Editing a nanobody against 3799_t:CDS:1

The target is 3799_t:CDS:1 from Glomeromycetes, or possibly one domain of it: MNDQISDSNSKPFPVTTRQSARVINGDHTEVLVLGFIDKILVIISQYGSIGSLIYATLEKSPAPLALSPTTASTPLLGIYPTLYQLYVNEIAQLIRNENQGEQRGVVVGLALKERAENEGTLGNTEVFENAMEMIKECKVW

Starting nanobody, numbered sequentially along its chain: QVQLQESGGGLVQAGGSLRLSCAASGSDDVLEDMTWYRQAPGKQREWVATMDEDDMPLYASSVEGRFTLSRDNAKNTVYLQMNSLKPEDTAVYYCNLLQDNELYWGQGTQVTVSS

A model of the two together, with the target as the first chain:
């Protein structure tokens, strides 16, 4: 269990930090969430490193379709395939749904193992769905 | 500029099938990433399925094996074929398009599965 960092009277600086780890389908998977003053950083890694970084803003959808707070995302580093776009969009929605007043932008770091074709889409779905649960355990919003 | 129109929802008995359509207008380019979401009353929106421009689908575990995405580029339309429907599939289904780094949403189509 990692130390929780800071409340309103905190002595250390920081950065509120939460993390979780699981073995998912045989792969060690870590989620690290950092709450900076102006950004939330969410890292999901199966290699212990950051493969891609993507920035997303949390904006309200038009009123009849208030389903997702993201408007557009900007890859900062690495690749940004459709699977990563799904992660970013769902992370942004999760944060907005849990805290409607959250105004910080979100930086998502993803380093996921490439799945062999014979594993099909079920492996990717299992990692995605578990990662969303792990992020909910690590909220800093 | 781009507008999305969902259709194909309705009332169906458990075990039945429906095909949802999401037609895009206002774009001359091949559609990029299309995603279906659903939202049941009182619940948070749930991801259902995603298809990229290379027709590589990804499905939520709750629908894998029962739902199938397909695309008709001539009509700029993505389809969600929903088979073996369950009461738990009852929701408003929304399509979402990420195109040219912009997100577009449809207005949704109701699917109701009676037991």
């Amino acid at each position: 269990m990692n130390d929780q960092i800071s409340d309103s009277n905190s002595k250390p600086f920081p950065v509120t930090t939460r993390q979780s780890a699981r073995v998912i389908n045989g792969d060690h998977t870590e989620v690290l969430v950092l709450g900076f003053i102006d950004k939330i950083l969410v890292i999901i890694s199966q290699y212990g490193s950051i493969g891609s970084l993507i920035y997303a803003t949390l904006e309200k959808s038009p009123a009849p379709l208030a389903l997702s707070p993201t408007t557009a995302s900007t890859p900062l580093l690495g690749i940004y395939p459709t699977l990563y776009q799904l992660y970013v969009n769902e992370i942004a929605q999760l944060i907005r749904n849990e805290n409607q007043g959250e105004q910080r932008g979100v930086v998502v770091g993803l380093a996921l193992k490439e799945r062999a074709e014979n594993e099909g889409t079920l492996g990717n779905t299992e990692v995605f769905e578990n990662a969303m649960e792990m992020i909910k355990e690590c909220k800093v919003w | 500029q781009v507008q999305l129109q969902e259709s194909g929802g309705g009332l169906v008995q458990a075990g039945g099938s429906l095909r949802l359509s999401c037609a895009a207008s206002g774009s001359d380019d091949v559609l990029e990433d299309m995603t279906w979401y659903r939202q049941a009353p009182g619940k948070q929106r749930e991801w259902v399925a995603t298809m990229d421009e290379d027709d590589m689908p990804l499905y939520a575990s709750s629908v894998e094996g029962r739902f199938t995405l397909s695309r008709d580029n001539a009509k700029n339309t993505v389809y969600l074929q929903m088979n073996s429907l369950k009461p738990e599939d009852t929701a408003v289904y929304y399509c979402n398009l990420l195109q040219d780094n912009e997100l577009y949403w449809g207005q949704g189509t109701q699917v109701t599965v009676s037991s």

All structures and the direction of every binding change are computed predictions, unconfirmed by measurement.

Trial 1. Asp33Tyr/Leu58Tyr is predicted to be damaging relative to the starting nanobody, which remains the template, the best design so far. The binder's Asp33, in CDR1, hydrogen-bonds to target Thr82 and Gln85, while Leu58, in CDR2, rests against target Thr121 and Asn124. With tyrosine at both positions, no reliable binding arrangement emerges. The larger rings may not fit, but either edit could be responsible.

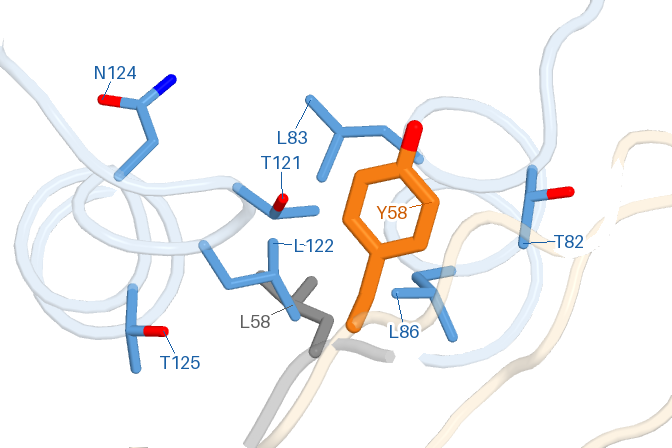
Leu58Tyr near target Thr121, Asn124 and Thr125, with the old side chain in gray, the new one in orange and target residues in blue. Throughout, dashed lines are the polar contacts of just the one model drawn; the discussion ignores those that don't recur across predictions.

Trial 2. Leu98Ile/Glu102Lys, both in CDR3, is expected to enhance affinity and becomes the template. Isoleucine lies against target Gln85 as leucine did, and position 102 has no lasting target contact before or after. The binder's Arg45 also loses its hydrogen bond to target Gln93. These contacts do not explain the gain, and neither edit can be credited alone.

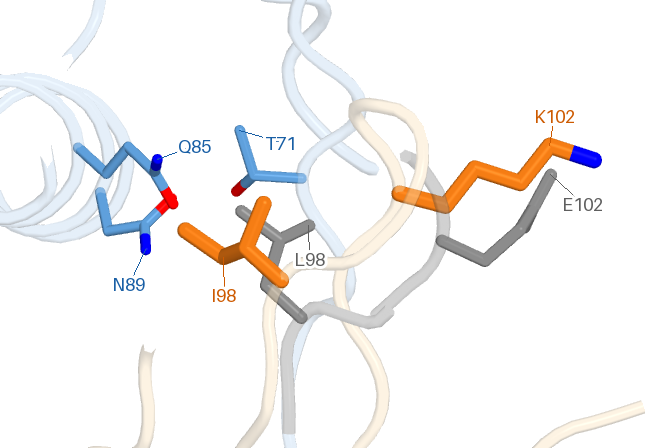
Leu98Ile/Glu102Lys with target Thr71, Gln85 and Asn89.

Trial 3. Pro57Lys is predicted to be tolerated, with no clear benefit, so the template stays. Either side chain at this CDR2 position only grazes target Thr121. Elsewhere, binder Arg45 and Asp52 gain hydrogen bonds to target Gln93 and Thr82, respectively, while binder Ile98 leaves target Gln85. The changes appear to balance out.

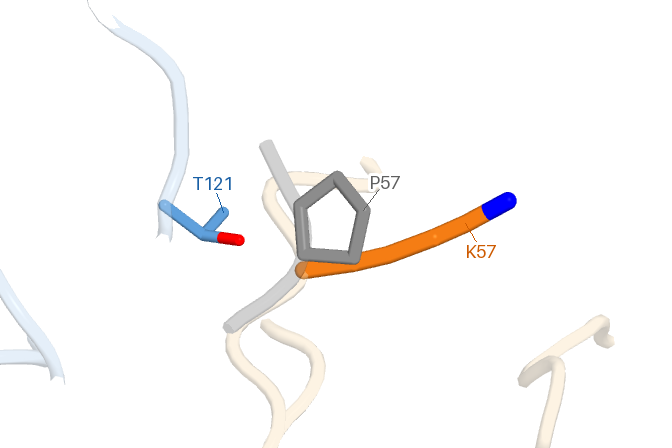
Pro57Lys beside target Thr121.

Trial 4. The Asp33Trp/Ile98Leu variant is expected to be a weaker binder and is set aside. In the template, Asp33 hydrogen-bonds to target Thr82 and Ile98 meets target Gln85, but the variant cannot be placed reliably. Because leucine at 98 was compatible with the starting complex, the bulky tryptophan is the likelier obstacle.

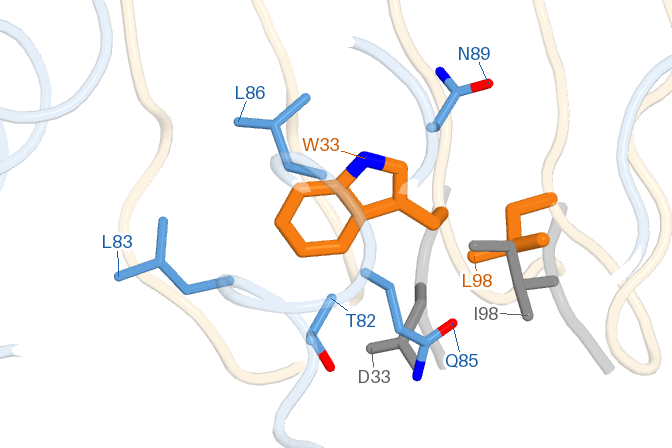
Asp33Trp/Ile98Leu with target Thr82, Gln85, Leu86 and Asn89.

Trial 5. Leu58Asp/Leu103Asn is expected to reduce affinity sharply and is dropped. The template's Leu58 sits against target Thr121, Asn124 and Thr125, and its Leu103, in CDR3, against target Thr71 and Asn89. With both made polar, no convincing complex forms. Burying a charged or polar group is costly without a bonding partner, which could matter at either site.

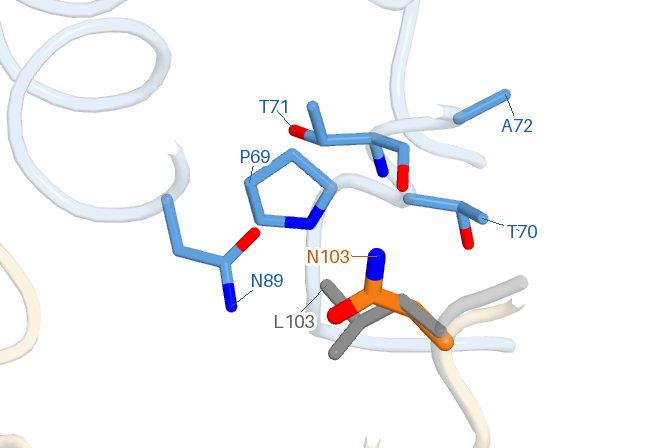
Leu103Asn, overlaid on the template's pose, with target Thr70, Thr71, Ala72 and Asn89.

Trial 6. Leu58Ile/Leu103Asn is predicted to be tolerated but is not adopted. Ile58 keeps only the contact with target Thr125, Asn103 replaces leucine's packing with a hydrogen bond to the backbone of target Thr71, and binder Arg45 gains a salt bridge to target Glu90. This variant differs from the previous one only at 58, pointing to aspartate as the problem there. An aliphatic side chain seems to suit that spot much better.

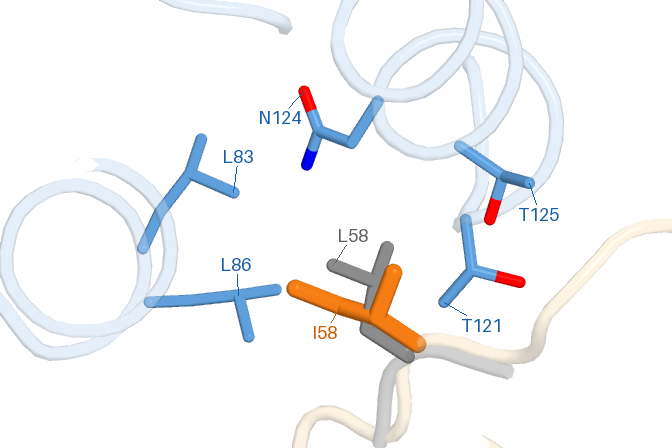
Leu58Ile with target Leu86, Thr121, Asn124 and Thr125.

Trial 7. Leu58His/Asn101Leu is predicted to be severely damaging, and the template is retained. Asn101, in CDR3, shares a backbone-to-backbone hydrogen bond with target Ser73 in the template; the variant has no dependable arrangement to compare. Leucine could in principle make the same backbone bond, so suspicion leans toward histidine's polar ring disturbing the packing at 58, though the edits are not separated.

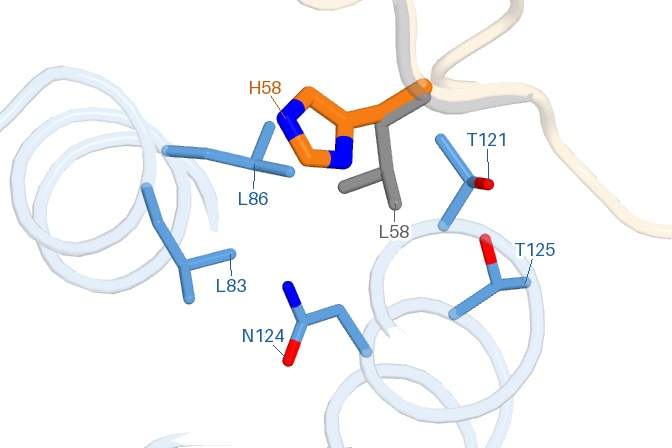
Leu58His, overlaid on the template's pose, with target Thr121, Asn124 and Thr125.

Trial 8. With Tyr59Ser/Asn96Arg, predicted affinity is essentially unchanged, and neither edit is kept. Position 59, in CDR2, bonds to target Thr125 through its backbone, which serine does as well. In CDR3, Arg96 forms a salt bridge to target Glu90 where asparagine had no stable partner. The cost of stripping water from the charges may offset that attraction.

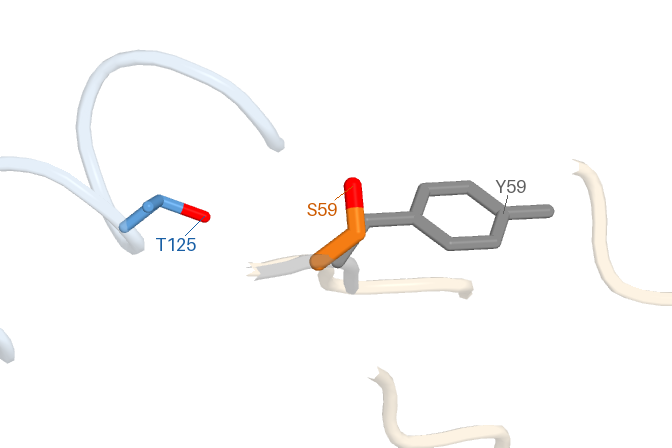
Tyr59Ser beside target Thr125.

Trial 9. Met51Arg is predicted to be neutral, leaving the template in place. Methionine and arginine alike only brush target Thr82, so this CDR2 position probably contributes too little to the interface for the new charge to matter.

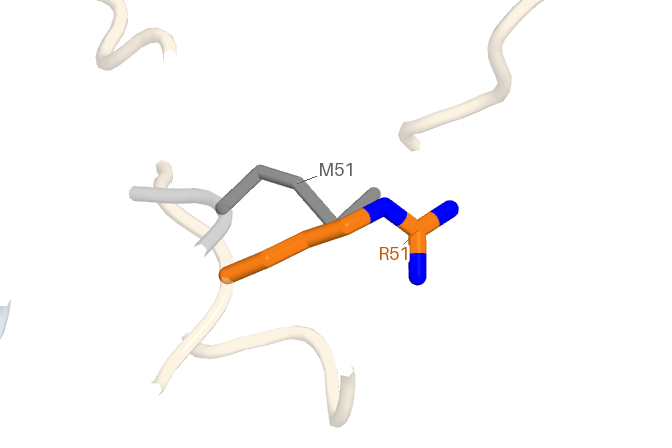
Met51Arg, with no target residue near enough to be drawn.

Trial 10. The Asn101Val variant is expected to bind about as well as the template and does not replace it. The backbone hydrogen bond to target Ser73 gives way to valine leaning on target Tyr80, and binder Arg45 regains its bond to target Gln93. This looks like an even trade, suggesting that position 101 need not be polar in this template.

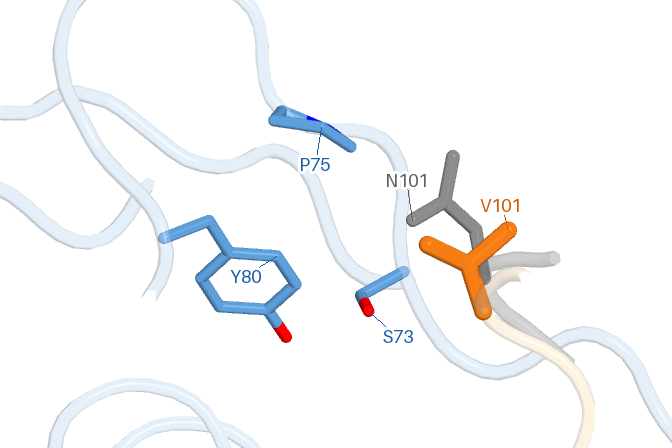
Asn101Val with target Ser73, Pro75 and Tyr80.

Trial 11. Pro57Asp/Leu58Tyr is expected to give a much weaker binder and is discarded. Pro57 hardly reaches target Thr121, whereas Leu58 is well seated on the target, and the variant finds no credible placement. Tyrosine at 58 has now appeared in two unfavorable pairs, suggesting that the ring fits poorly, although Asp57 may add to the damage.

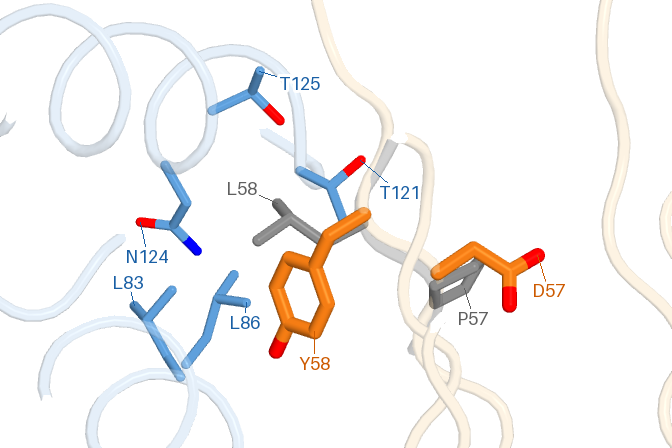
Pro57Asp/Leu58Tyr with target Leu86, Thr121, Asn124 and Thr125.

Trial 12. Asp33Thr/Ile98Ser is predicted to be tolerated, and the template stands. Thr33 loses aspartate's hydrogen bond to target Thr82 and scarcely meets that residue, while Ser98 hydrogen-bonds to target Gln85 in place of isoleucine's packing. One change may compensate for the other, or neither original contact may be worth much.

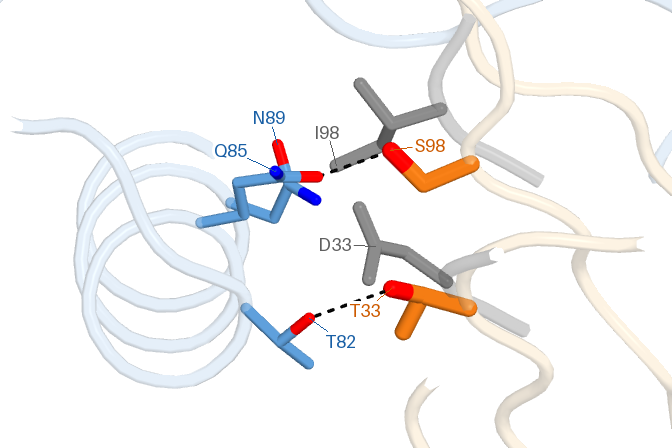
Asp33Thr/Ile98Ser with target Thr82, Gln85 and Asn89.

Trial 13. Asp33Leu/Pro57Lys is predicted to be highly advantageous and becomes the template. Leu33 gives up the hydrogen bond to target Thr82 and nestles against Thr82 and Gln85 on the target helix, while the backbone of Lys57 bonds to target Thr121. The whole nanobody shifts: its Gln1 reaches target Pro69 and its Tyr37 hydrogen-bonds to target Asn89 and Gln93, while its Trp47 and Ile98 leave target Leu86 and Gln85, respectively. Pro57Lys alone was neutral, so leucine probably drives the gain, alone or in concert with lysine.

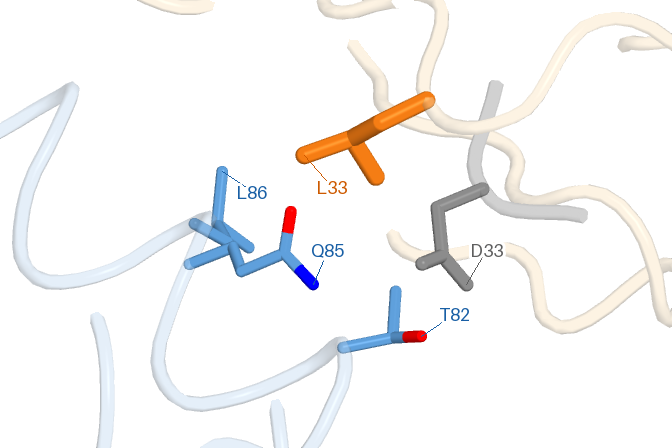
Asp33Leu with target Thr82, Gln85 and Leu86.

Trial 14. Met56Glu is expected to enhance affinity further and is carried into the template. Methionine had no persistent target contact, but glutamate lies against target Gly120. Nearby in CDR2, Thr50 and Asp52 now touch target Leu122, and Asp52 hydrogen-bonds to target Thr121. Binder Tyr37 lets go of target Gln93, and binder Glu64 of target Leu122. The benefit plausibly comes from seating CDR2 more closely on this target loop, as Glu56 shows no salt bridge.

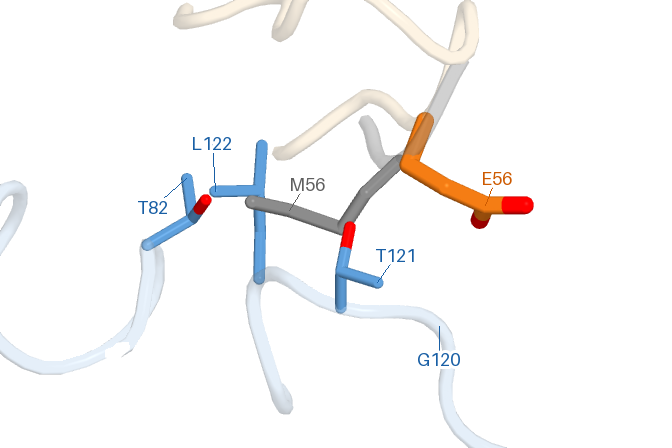
Met56Glu with target Gly120, Thr121 and Leu122.

Trial 15. Leu33Gln is expected to reduce affinity greatly and is rejected. Leucine rests on target Gln85, whereas glutamine contacts target Thr82 instead. Some framework contacts return, but binder Thr50 loses target Leu86 and Leu122, and binder Asp52 loses its bond to target Thr121. This single edit isolates position 33: a polar side chain of similar size apparently cannot replace leucine's nonpolar fit.

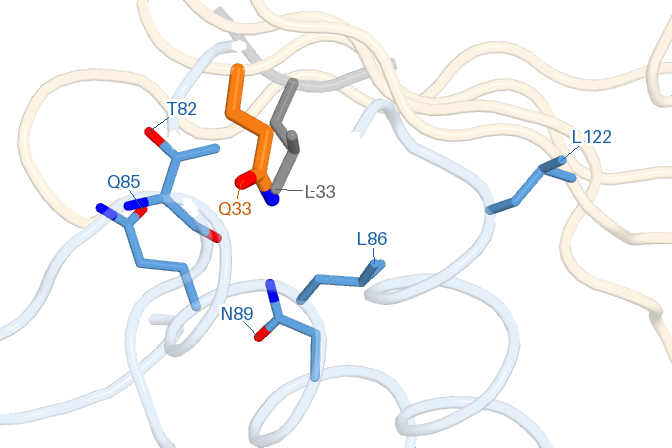
Leu33Gln with target Thr82, Gln85, Leu86 and Leu122.

Trial 16. Leu33Ile/Leu103Phe is predicted to be very damaging, so the template holds. Ile33 touches target Thr82 as well as Gln85. Leu103 lay against target Glu59, Thr70 and Ala72; phenylalanine instead meets target Thr71 and Asn89, and its backbone bond moves from Thr70 to Thr71. Despite new contacts elsewhere, binder Gln1 loses target Pro69 and binder Leu58 loses target Phe128. Both edits stay hydrophobic, so shape is the likely issue at one or both sites.

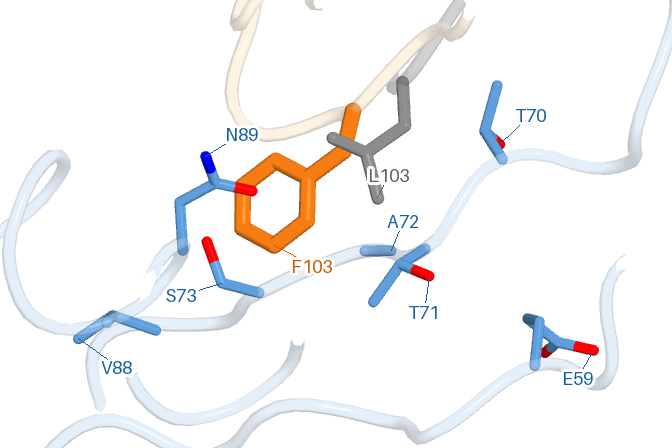
Leu103Phe with target Glu59, Thr70, Thr71, Ala72 and Asn89.

Trial 17. The Leu33Met/Asn96Ser variant is expected to be a far weaker binder and is not kept. Met33 spans target Thr82 and Gln85, and Ser96 loses asparagine's faint contact with target Asn89. As with Gln33, binder Thr50 parts from target Leu122 and binder Asp52 loses its bond to target Thr121. That resemblance suggests that replacing Leu33 unsettles CDR2, though a role for Ser96 cannot be excluded.

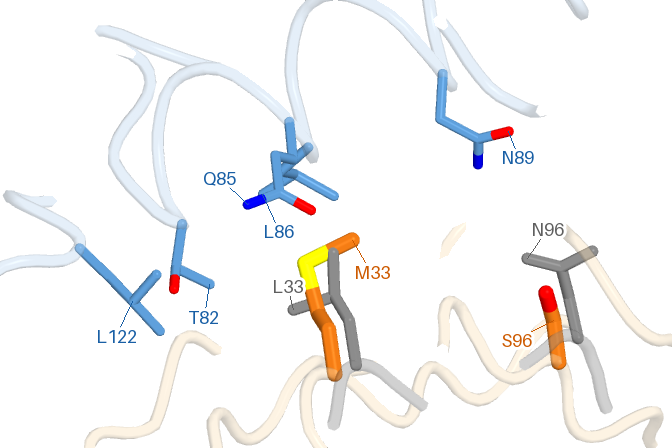
Leu33Met/Asn96Ser with target Thr82, Gln85, Asn89 and Leu122.

The best design overall is the template from trial 14, Asp33Leu/Met56Glu/Pro57Lys/Leu98Ile/Glu102Lys, which is predicted to bind far more strongly than the starting nanobody: QVQLQESGGGLVQAGGSLRLSCAASGSDDVLELMTWYRQAPGKQREWVATMDEDDEKLYASSVEGRFTLSRDNAKNTVYLQMNSLKPEDTAVYYCNLIQDNKLYWGQGTQVTVSS

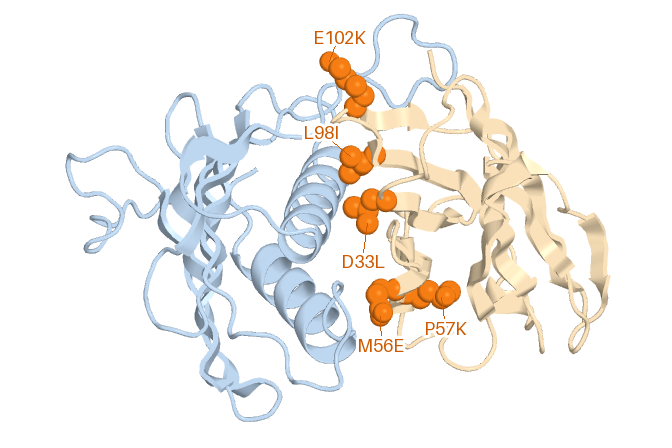
The whole final complex, with the target in pale blue, the binder in pale orange and side chains that differ from the start as orange spheres.

Against this target, the predictions favor leucine at binder position 33, resting on target Gln85, and an aliphatic side chain at 58, where leucine meets target Leu122, Asn124, Thr125 and Phe128. They also favor glutamate at 56, with Thr50 and Asp52 drawn onto the target's Gly120 to Leu122 loop. Ile98 and Lys102 are favored as a pair, while Lys57 is part of a gain only alongside Leu33.

The modelled interface also rests on CDR3, where Asn101 and Leu103 make backbone hydrogen bonds along the target's Thr70 to Ser73 loop, and on framework residues that no trial edited. Among these, Tyr37 and Arg45 offer polar partners to target Glu90, while Trp47 and Ser61 engage target Glu129.

The predictions argue most directly against glutamine at 33 and aspartate at 58. On the less certain evidence of paired edits, they also discourage aromatic rings at 33, 58 or 103, and isoleucine or methionine in place of Leu33. An added hydrogen bond or salt bridge often leaves predicted binding unchanged, so the priority they suggest is well-fitting leucines at 33 and 58, with CDR2 held close to the target.